Substitutions in a minibinder against a PIN family toxin

The target was a PIN family toxin component of a toxin-antitoxin system from Myxococcota, and the sequence used may represent one domain of the protein.

Target sequence: MLVVLDTSVLVAAWRSRLGASFELIRLLRAGRFEIAVSVPLVVEYESALLRNMSPGQRPSHVTAFVDYLCRVAHKQDVFFLWRPVLNDPNDDMVVELAMASRASAIITHNLRDFVPAAGLGVRVLAPAQFLLHLQGR

Starting minibinder, 81 residues: MMHLDLDFKNLAELEEFLDAEVEAEAAEYKEVPSSNKEPFREYVVKLFEHYMEVAKERYPEKEEIQALFEKAIAKFLAATQ

Structure prediction before any mutation:
């Protein structure tokens, strides 16, 4: 199952090992699902993780993780939509990637920011909802 | 290993932390798809190396820290062949 992870999922996993987002990263590493990335999304991932480091984390920890994601992800070339549909250009690039890669869903902590994506036929799930799906629920 | 805490009381406690992380990462490696096993191994080694540098900076007089991390890396690589 191919999905796109919104940046909010990585930030949550980076801040805490106790939530659904961290468990999703563990399941990704185990090959239980696949992710698509694009160049703009990878740039945003690195930028957001660098801004959200805990005191014991270093930029090199962020770079190692992002490099790992790039090596295991489906790398999708994307073009920006000429008509943005969401309030944040970073969210538009997530929707664009999901459509271009034919991903089954966008996974995000910010469901309300992605409500218009349903009108484009892109399913949007919270991390906990996706985790239940992967566990056969 | 994204959240390795380097607040340890002594080198024996650090070694216990590292051994636990090696065991956990080696267990996860068994579930990793064949095409992703090498990226996974390389990533885990990079994480150990990054935490080694942080620990050396925090405790510069403890030369044993590098040897403990190198031992952990060797154990991980042996367990994931």
């Amino acid at each position: 199952m191919l999905v796109v992870l919104d940046t909010s999922v990585l930030v949550a996993a980076w801040r805490s090992r106790l939530g659904a987002s961290f468990e999703l990263i563990r399941l990704l590493r185990a090959g239980r699902f696949e992710i698509a990335v694009s160049v703009p999304l990878v740039v945003e991932y690195e930028s957001a993780l660098l801004r959200n480091m805990s005191p014991g984390q270093r930029p090199s920890h962020v770079t190692a993780f992002v490099d790992y994601l790039c090596r295991v992800a489906h790398k999708q070339d994307v073009f920006f939509l000429w008509r943005p549909v969401l309030n944040d250009p970073n969210d538009d690039m997530v929707v664009e990637l999901a459509m271009a890669s034919r991903a089954s869903a966008i996974i995000t902590h910010n469901l309300r920011d992605f409500v218009p994506a349903a009108g484009l036929g892109v399913r949007v799930l919270a991390p906990a909802q996706f985790l239940l799906h992967l566990q056969g629920r | 290993m994204m959240h390795l805490d380097l607040d340890f009381k002594n080198l024996a406690e650090l070694e216990e932390f590292l051994d636990a992380e090696v065991e956990a990462e080696a267990a996860e490696y068994k579930e990793v798809p064949s095409s992703n096993k090498e990226p996974f191994r390389e990533y885990v080694v990079k994480l150990f190396e990054h935490y080694m540098e942080v620990a050396k900076e925090r405790y510069p007089e403890k030369e044993e820290i590098q040897a403990l991390f190198e031992k952990a890396i060797a154990k991980f690589l042996a367990a994931t062949q």

The site on the target ran from Ala13 through Arg17 to Phe22, Arg26 and Arg29 through Gly31. It also took in the loop from Gly56 to Arg58 and a helical face from Ser60 to Val72. The binder approached it with its N-terminal loop, its first two helices and the loop between them. All structures were computed, and every effect on binding was estimated from those models rather than measured. Each candidate was made from, and compared with, the working design, meaning the best one up to that point.

1. With Glu25Lys/Pro39Met/Glu57Leu, predicted affinity fell sharply. Binder Glu25 and Glu57 had formed salt bridges with target Arg29 and Arg58, while Pro39 had rested against target Tyr68 and Arg71. The candidate could not be placed reliably on the target, so its contacts were unknown. Removing two acids that faced arginines, and making one of them positive, plausibly spoiled the charge match.

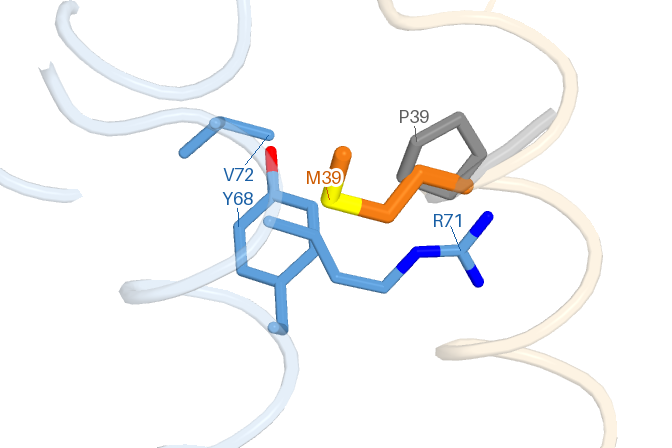
Pro39Met near target Tyr68, Arg71 and Val72, with the candidate overlaid on the earlier pose; in close-ups the old side chain is gray, the new one orange and target residues blue. Dashes in these pictures mark polar contacts in a single prediction; the discussion ignores those that don't recur across predictions.

2. Met2His/His3Tyr/Pro39Ala weakened the modelled interaction. Binder His3 had lain against target Trp14 through Arg17 and Phe22, with hydrogen bonds to Ala13 and Arg17, whereas Tyr3 only grazed Arg17 and Gln57. His2 kept the contacts with target Trp14 and Phe22 and added a backbone hydrogen bond to His61, and Ala39 kept the proline's partners. The loosened hold at position 3 was the likeliest cause.

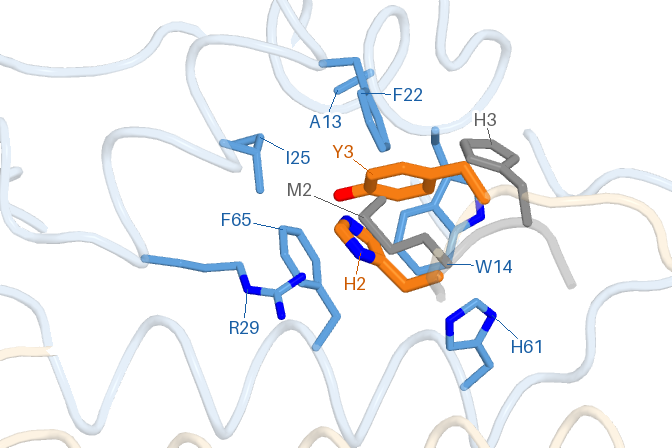
His3Tyr and Met2His, shown with target residues including Ala13, Trp14, Phe22 and His61.

3. Predicted affinity dropped with Glu28Asp/Glu42Met/Glu57Ala. The three binder glutamates had paired with target Arg29, Arg71 and Arg58, respectively, and all three salt bridges disappeared. Asp28 kept the charge but, being one carbon shorter, apparently could not reach Arg29 and only brushed Arg26. Met42 found no lasting partner, and Ala57 hardly reached Arg58. New packing between binder Tyr43 and target Arg29 did not compensate.

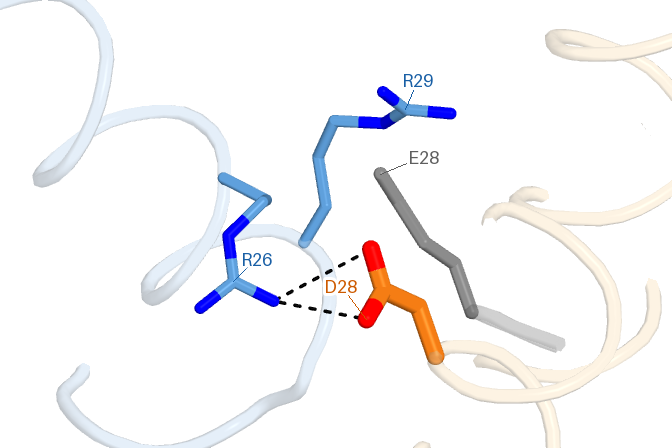
Glu28Asp beside target Arg26 and Arg29.

4. Tyr43Met/His50Phe made the modelled interaction much weaker. Binder Tyr43 had covered target Ala64, Phe65 and Tyr68, and His50 had hydrogen-bonded to Ser60 while packing against it and His61. No dependable pose emerged. A bulky phenyl ring may have fitted poorly against the target helix at Ser60, although this candidate could not separate the two substitutions.

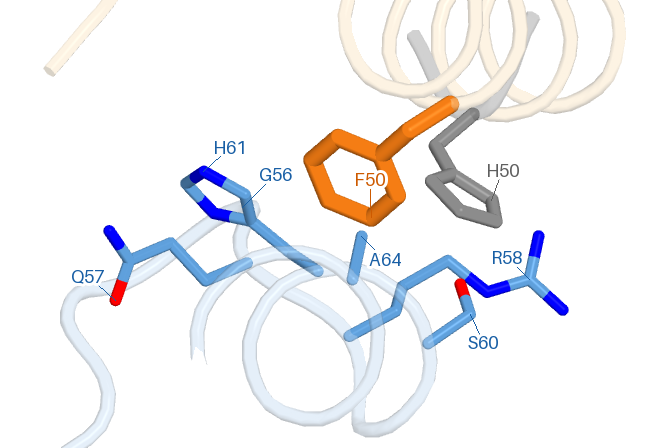
His50Phe with target residues including Ser60, His61 and Ala64.

5. A steep fall in predicted affinity followed Glu31Met/Tyr43Val/Tyr51Ser. The original binder residues had touched target Ala30, the Ala64/Phe65/Tyr68 patch and His61, respectively. The model was too uncertain to show new contacts. Replacing two large rings with short side chains probably left much of the target's helical face uncovered.

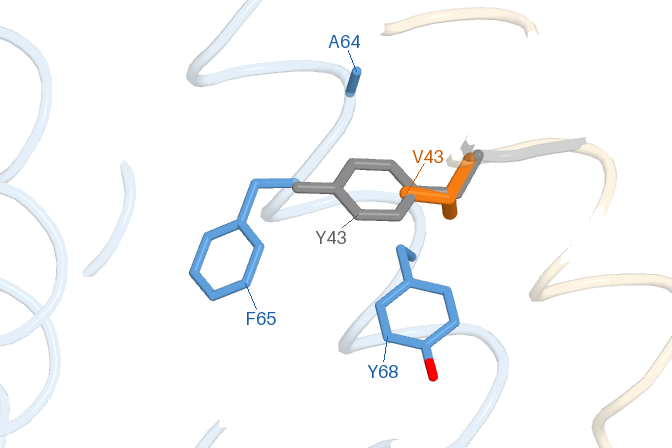
Tyr43Val near target Ala64, Phe65 and Tyr68, with the candidate overlaid on the earlier pose.

6. For Glu25Tyr/Glu28Asp, the modelled interaction was far weaker. Both binder glutamates had formed salt bridges with target Arg29, and the candidate had no trustworthy pose. With one acid removed and the other shortened, as in candidate 3, that arginine may have been left without a partner.

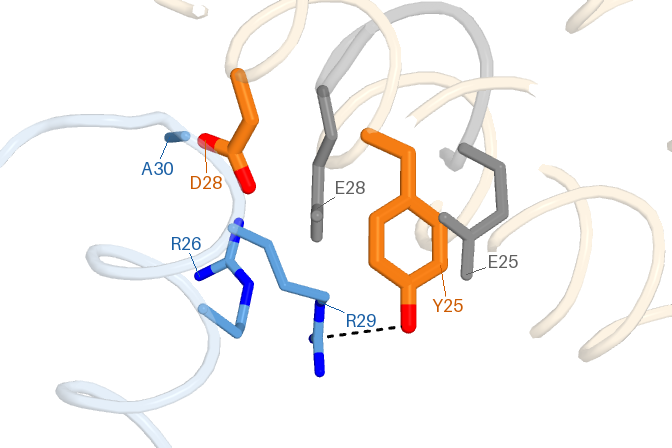
Glu28Asp and Glu25Tyr near target Arg26, Arg29 and Ala30.

7. Pro39Trp/His50Phe lowered predicted affinity greatly. Compact Pro39 had fitted against target Tyr68 and Arg71, and His50 against Ser60 and His61. The binding arrangement again became uncertain. Either new ring could have crowded the facing helices, and the recurrence of Phe50 from candidate 4 made it a suspect without proving it responsible.

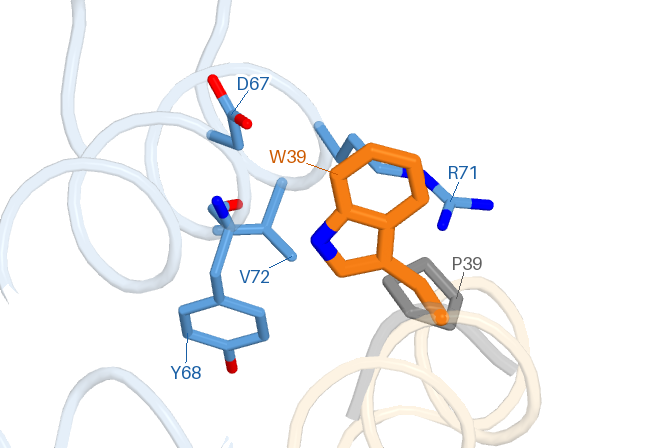
Pro39Trp near target Asp67, Tyr68, Arg71 and Val72, with the candidate overlaid on the earlier pose.

8. The modelled interaction got weaker with Glu42Asn/Tyr43His. Neutral Asn42 lost the salt bridge to target Arg71 and made no consistent contact. His43 still met target Ala64, Phe65 and Tyr68, though a smaller, more polar ring may have suited that hydrophobic patch less well. Binder His3 also lost its packing against target Arg15.

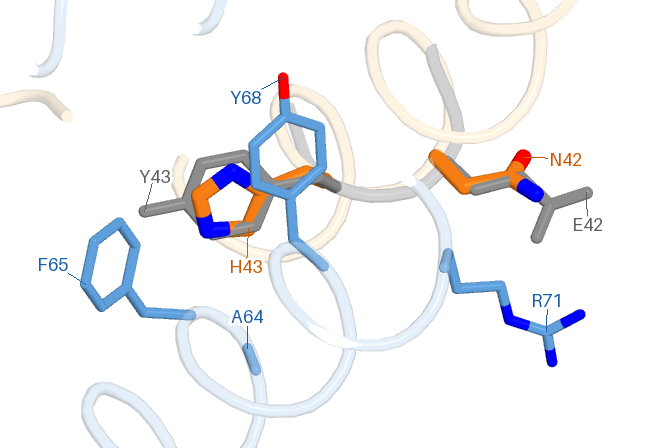
Tyr43His and Glu42Asn facing target Ala64, Phe65, Tyr68 and Arg71.

9. With His3Phe/Leu47Met/His50Ala, predicted affinity rose. Binder Leu47 had made no persistent contact, whereas the longer, flexible Met47 reached target His61. Ala50 gave up the hydrogen bonds to Ser60 but still packed against Ser60 and His61. Phe3 touched only target Arg17 and Phe22, without the histidine's hydrogen bonds. Binder Met1 settled onto target Ala13, Trp14 and Phe65, while Met2 left Trp14. Closer nonpolar packing may have outweighed the lost polar contacts, but no single substitution could be credited. All three were carried into the working design.

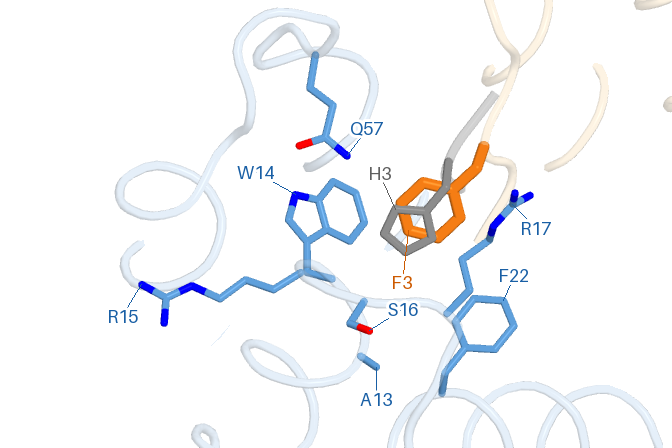
His3Phe with target residues including Trp14, Arg17 and Phe22.

10. Val32Leu/Ala50Ser weakened the modelled interaction substantially. Leu32 packed against target Arg29, which the valine had only skimmed, and Ser50 formed a hydrogen bond to target Ser60 while staying against His61. Binder Met1 lost its packing, but Met2 picked up target Trp14 and Phe22, and Asn36 bonded to the Arg29 backbone. These exchanges did not explain so large a decline.

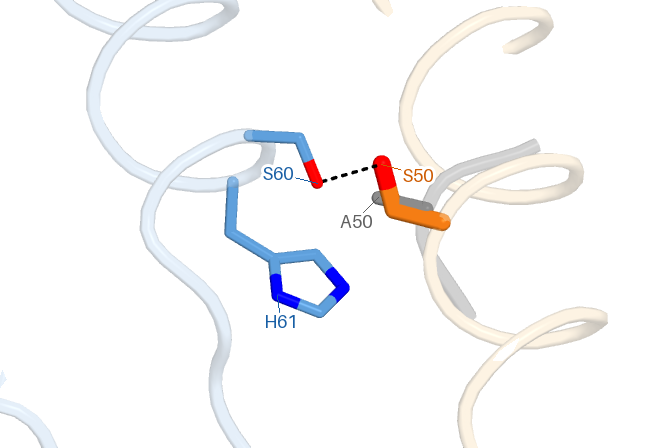
Ala50Ser beside target Ser60 and His61.

11. Predicted affinity fell a long way with Met47Ile/Ala50His/Tyr51Phe. The shorter, branched Ile47 lost the methionine's contact with target His61, while Phe51 kept the tyrosine's. His50 recovered its original hydrogen bonds to target Ser60, yet these did not rescue the candidate. Reach at position 47, small size at position 50, or both, appeared to matter more than those bonds.

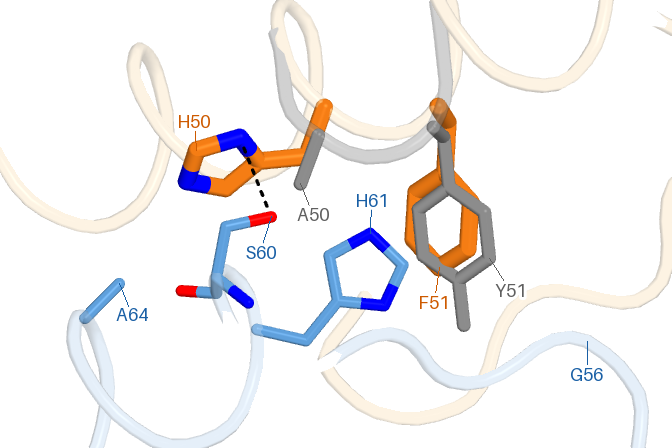
Ala50His and Tyr51Phe near target Gly56, Ser60, His61 and Ala64.

12. Met1Ile/Glu31Arg/Ala50Val gave a weaker modelled interaction. Binder Met1 had lain against target Ala13, Trp14, Ile25 and Phe65, but Ile1 held none of them, and Met2 took up Trp14 and Phe22. Val50 kept the alanine's partners, and Arg31, like the glutamate, was only marginally in contact. Binder Glu28 lost its salt bridge to target Arg29. That loss, or the added positive charge near the target's arginines, may have contributed.

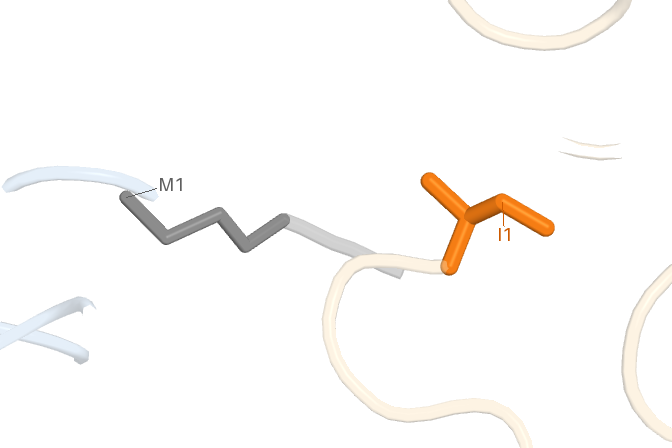
Met1Ile, with the old binder overlaid on the new pose and no target residue close enough to be drawn.

13. Glu28Arg/Val54Ile reduced predicted affinity. Arg28 replaced a salt bridge with a like charge close to target Arg29. Ile54 extended the valine's contact with target Arg58 to Gln57 and His61. Binder Pro39 and Tyr43 gained target Val72 and Arg29, respectively, while Ala50 lost Ser60. Charge repulsion probably outweighed the extra packing.

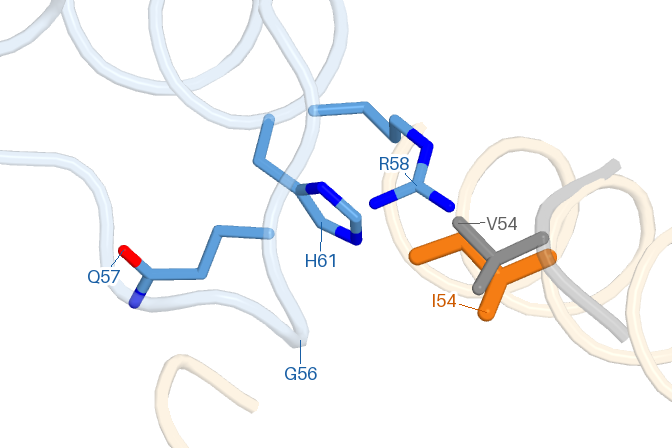
Val54Ile with target Gly56, Gln57, Arg58 and His61.

14. The modelled interaction got stronger with Glu25Val/Tyr43Met. Binder Glu25 had by now been only in passing contact with target Arg29, so little seemed lost when Val25 made no stable contact. Met43 kept the tyrosine's hold on target Ala64, Phe65 and Tyr68, and binder Met47 spread onto Ala64 and Phe65. Met1 lost its packing as Met2 regained target Trp14. The flexible Met43 may have made room for Met47 to share the hydrophobic patch, though its effect was not isolated. Its success here also pointed toward Phe50 as the problem in candidate 4, albeit in a different background. Both substitutions joined the working design.

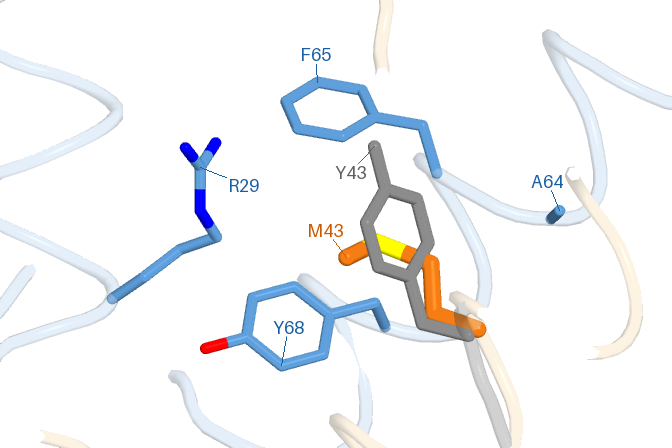
Tyr43Met with target Arg29, Ala64, Phe65 and Tyr68.

15. Phe3Asn/Pro33Thr/Ala50Asn caused a large drop in predicted affinity. In the working design, binder Phe3 had packed along target Trp14 through Arg17 and Phe22, Pro33 against Ala30 and Gly31, and Ala50 against Ser60 and His61. The candidate did not settle into a credible pose. Three nonpolar contacts had become polar at once, and losing the ring at position 3 plausibly cost considerable packing.

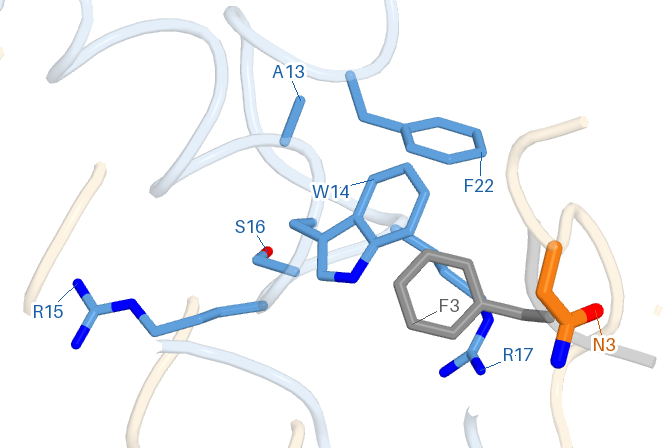
Phe3Asn near target Ala13 through Arg17 and Phe22.

16. With Pro33Asn/Glu42Thr, the modelled interaction became much weaker. Asn33 stayed against target Ala30 and Gly31 and added a backbone hydrogen bond to Arg29. Thr42 scarcely reached target Arg71, whose salt bridge passed to binder Glu38. Binder Val32 gained packing on target Arg29 as Glu28 lost it. Losing the Glu42 pairing or the proline's stiffening of the loop may have mattered, but the contacts did not account for the size of the fall.

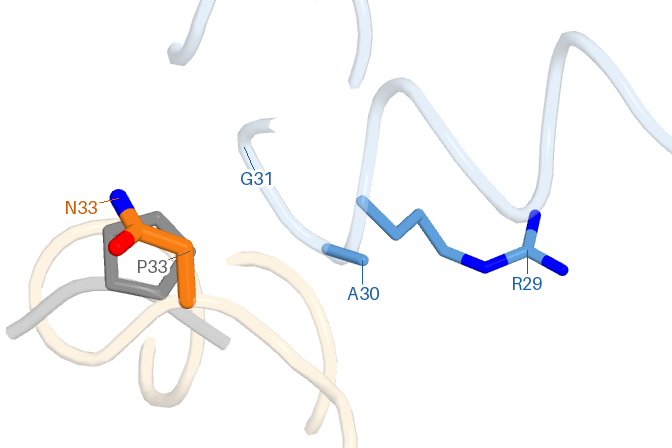
Pro33Asn beside target Arg29, Ala30 and Gly31.

The best design overall was candidate 14, carrying His3Phe/Glu25Val/Tyr43Met/Leu47Met/His50Ala. Its predicted affinity was far above that of the starting design, and its interface was modelled with confidence.

Final sequence: MMFLDLDFKNLAELEEFLDAEVEAVAAEYKEVPSSNKEPFREMVVKMFEAYMEVAKERYPEKEEIQALFEKAIAKFLAATQ

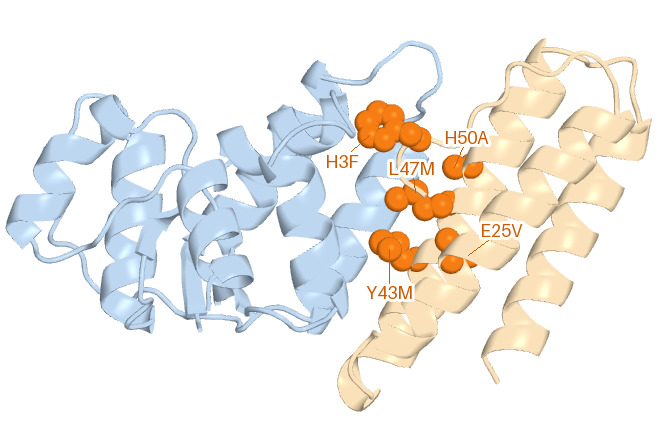
The whole final complex, with the target pale blue, the binder pale orange and side chains that differ from the start as orange spheres.

The predictions favored a nonpolar centre bordered by acids, although every substitution was tested in combination. At the centre, flexible methionines at binder positions 43 and 47 covered target His61, Ala64, Phe65 and Tyr68, supported by Tyr51 against His61 and a small alanine at 50 against Ser60. Binder Met2 and Phe3 covered the region around target Trp14 and Phe22, and compact prolines at 33 and 39 lay against Ala30/Gly31 and Tyr68/Arg71/Val72, respectively. At the edges, the models favored glutamates at binder positions 28, 42 and 57 to pair with target Arg29, Arg71 and Arg58, while Lys46 paired with target Asp67. The acid at binder position 25 proved dispensable in the final background.

Candidates fared worse in the predictions when they shortened, neutralized or reversed those three glutamates, put short or polar side chains at 43, shortened 47, enlarged Ala50, replaced either proline, or placed tyrosine or asparagine at 3. Added hydrogen bonds alone were no sign of higher predicted affinity.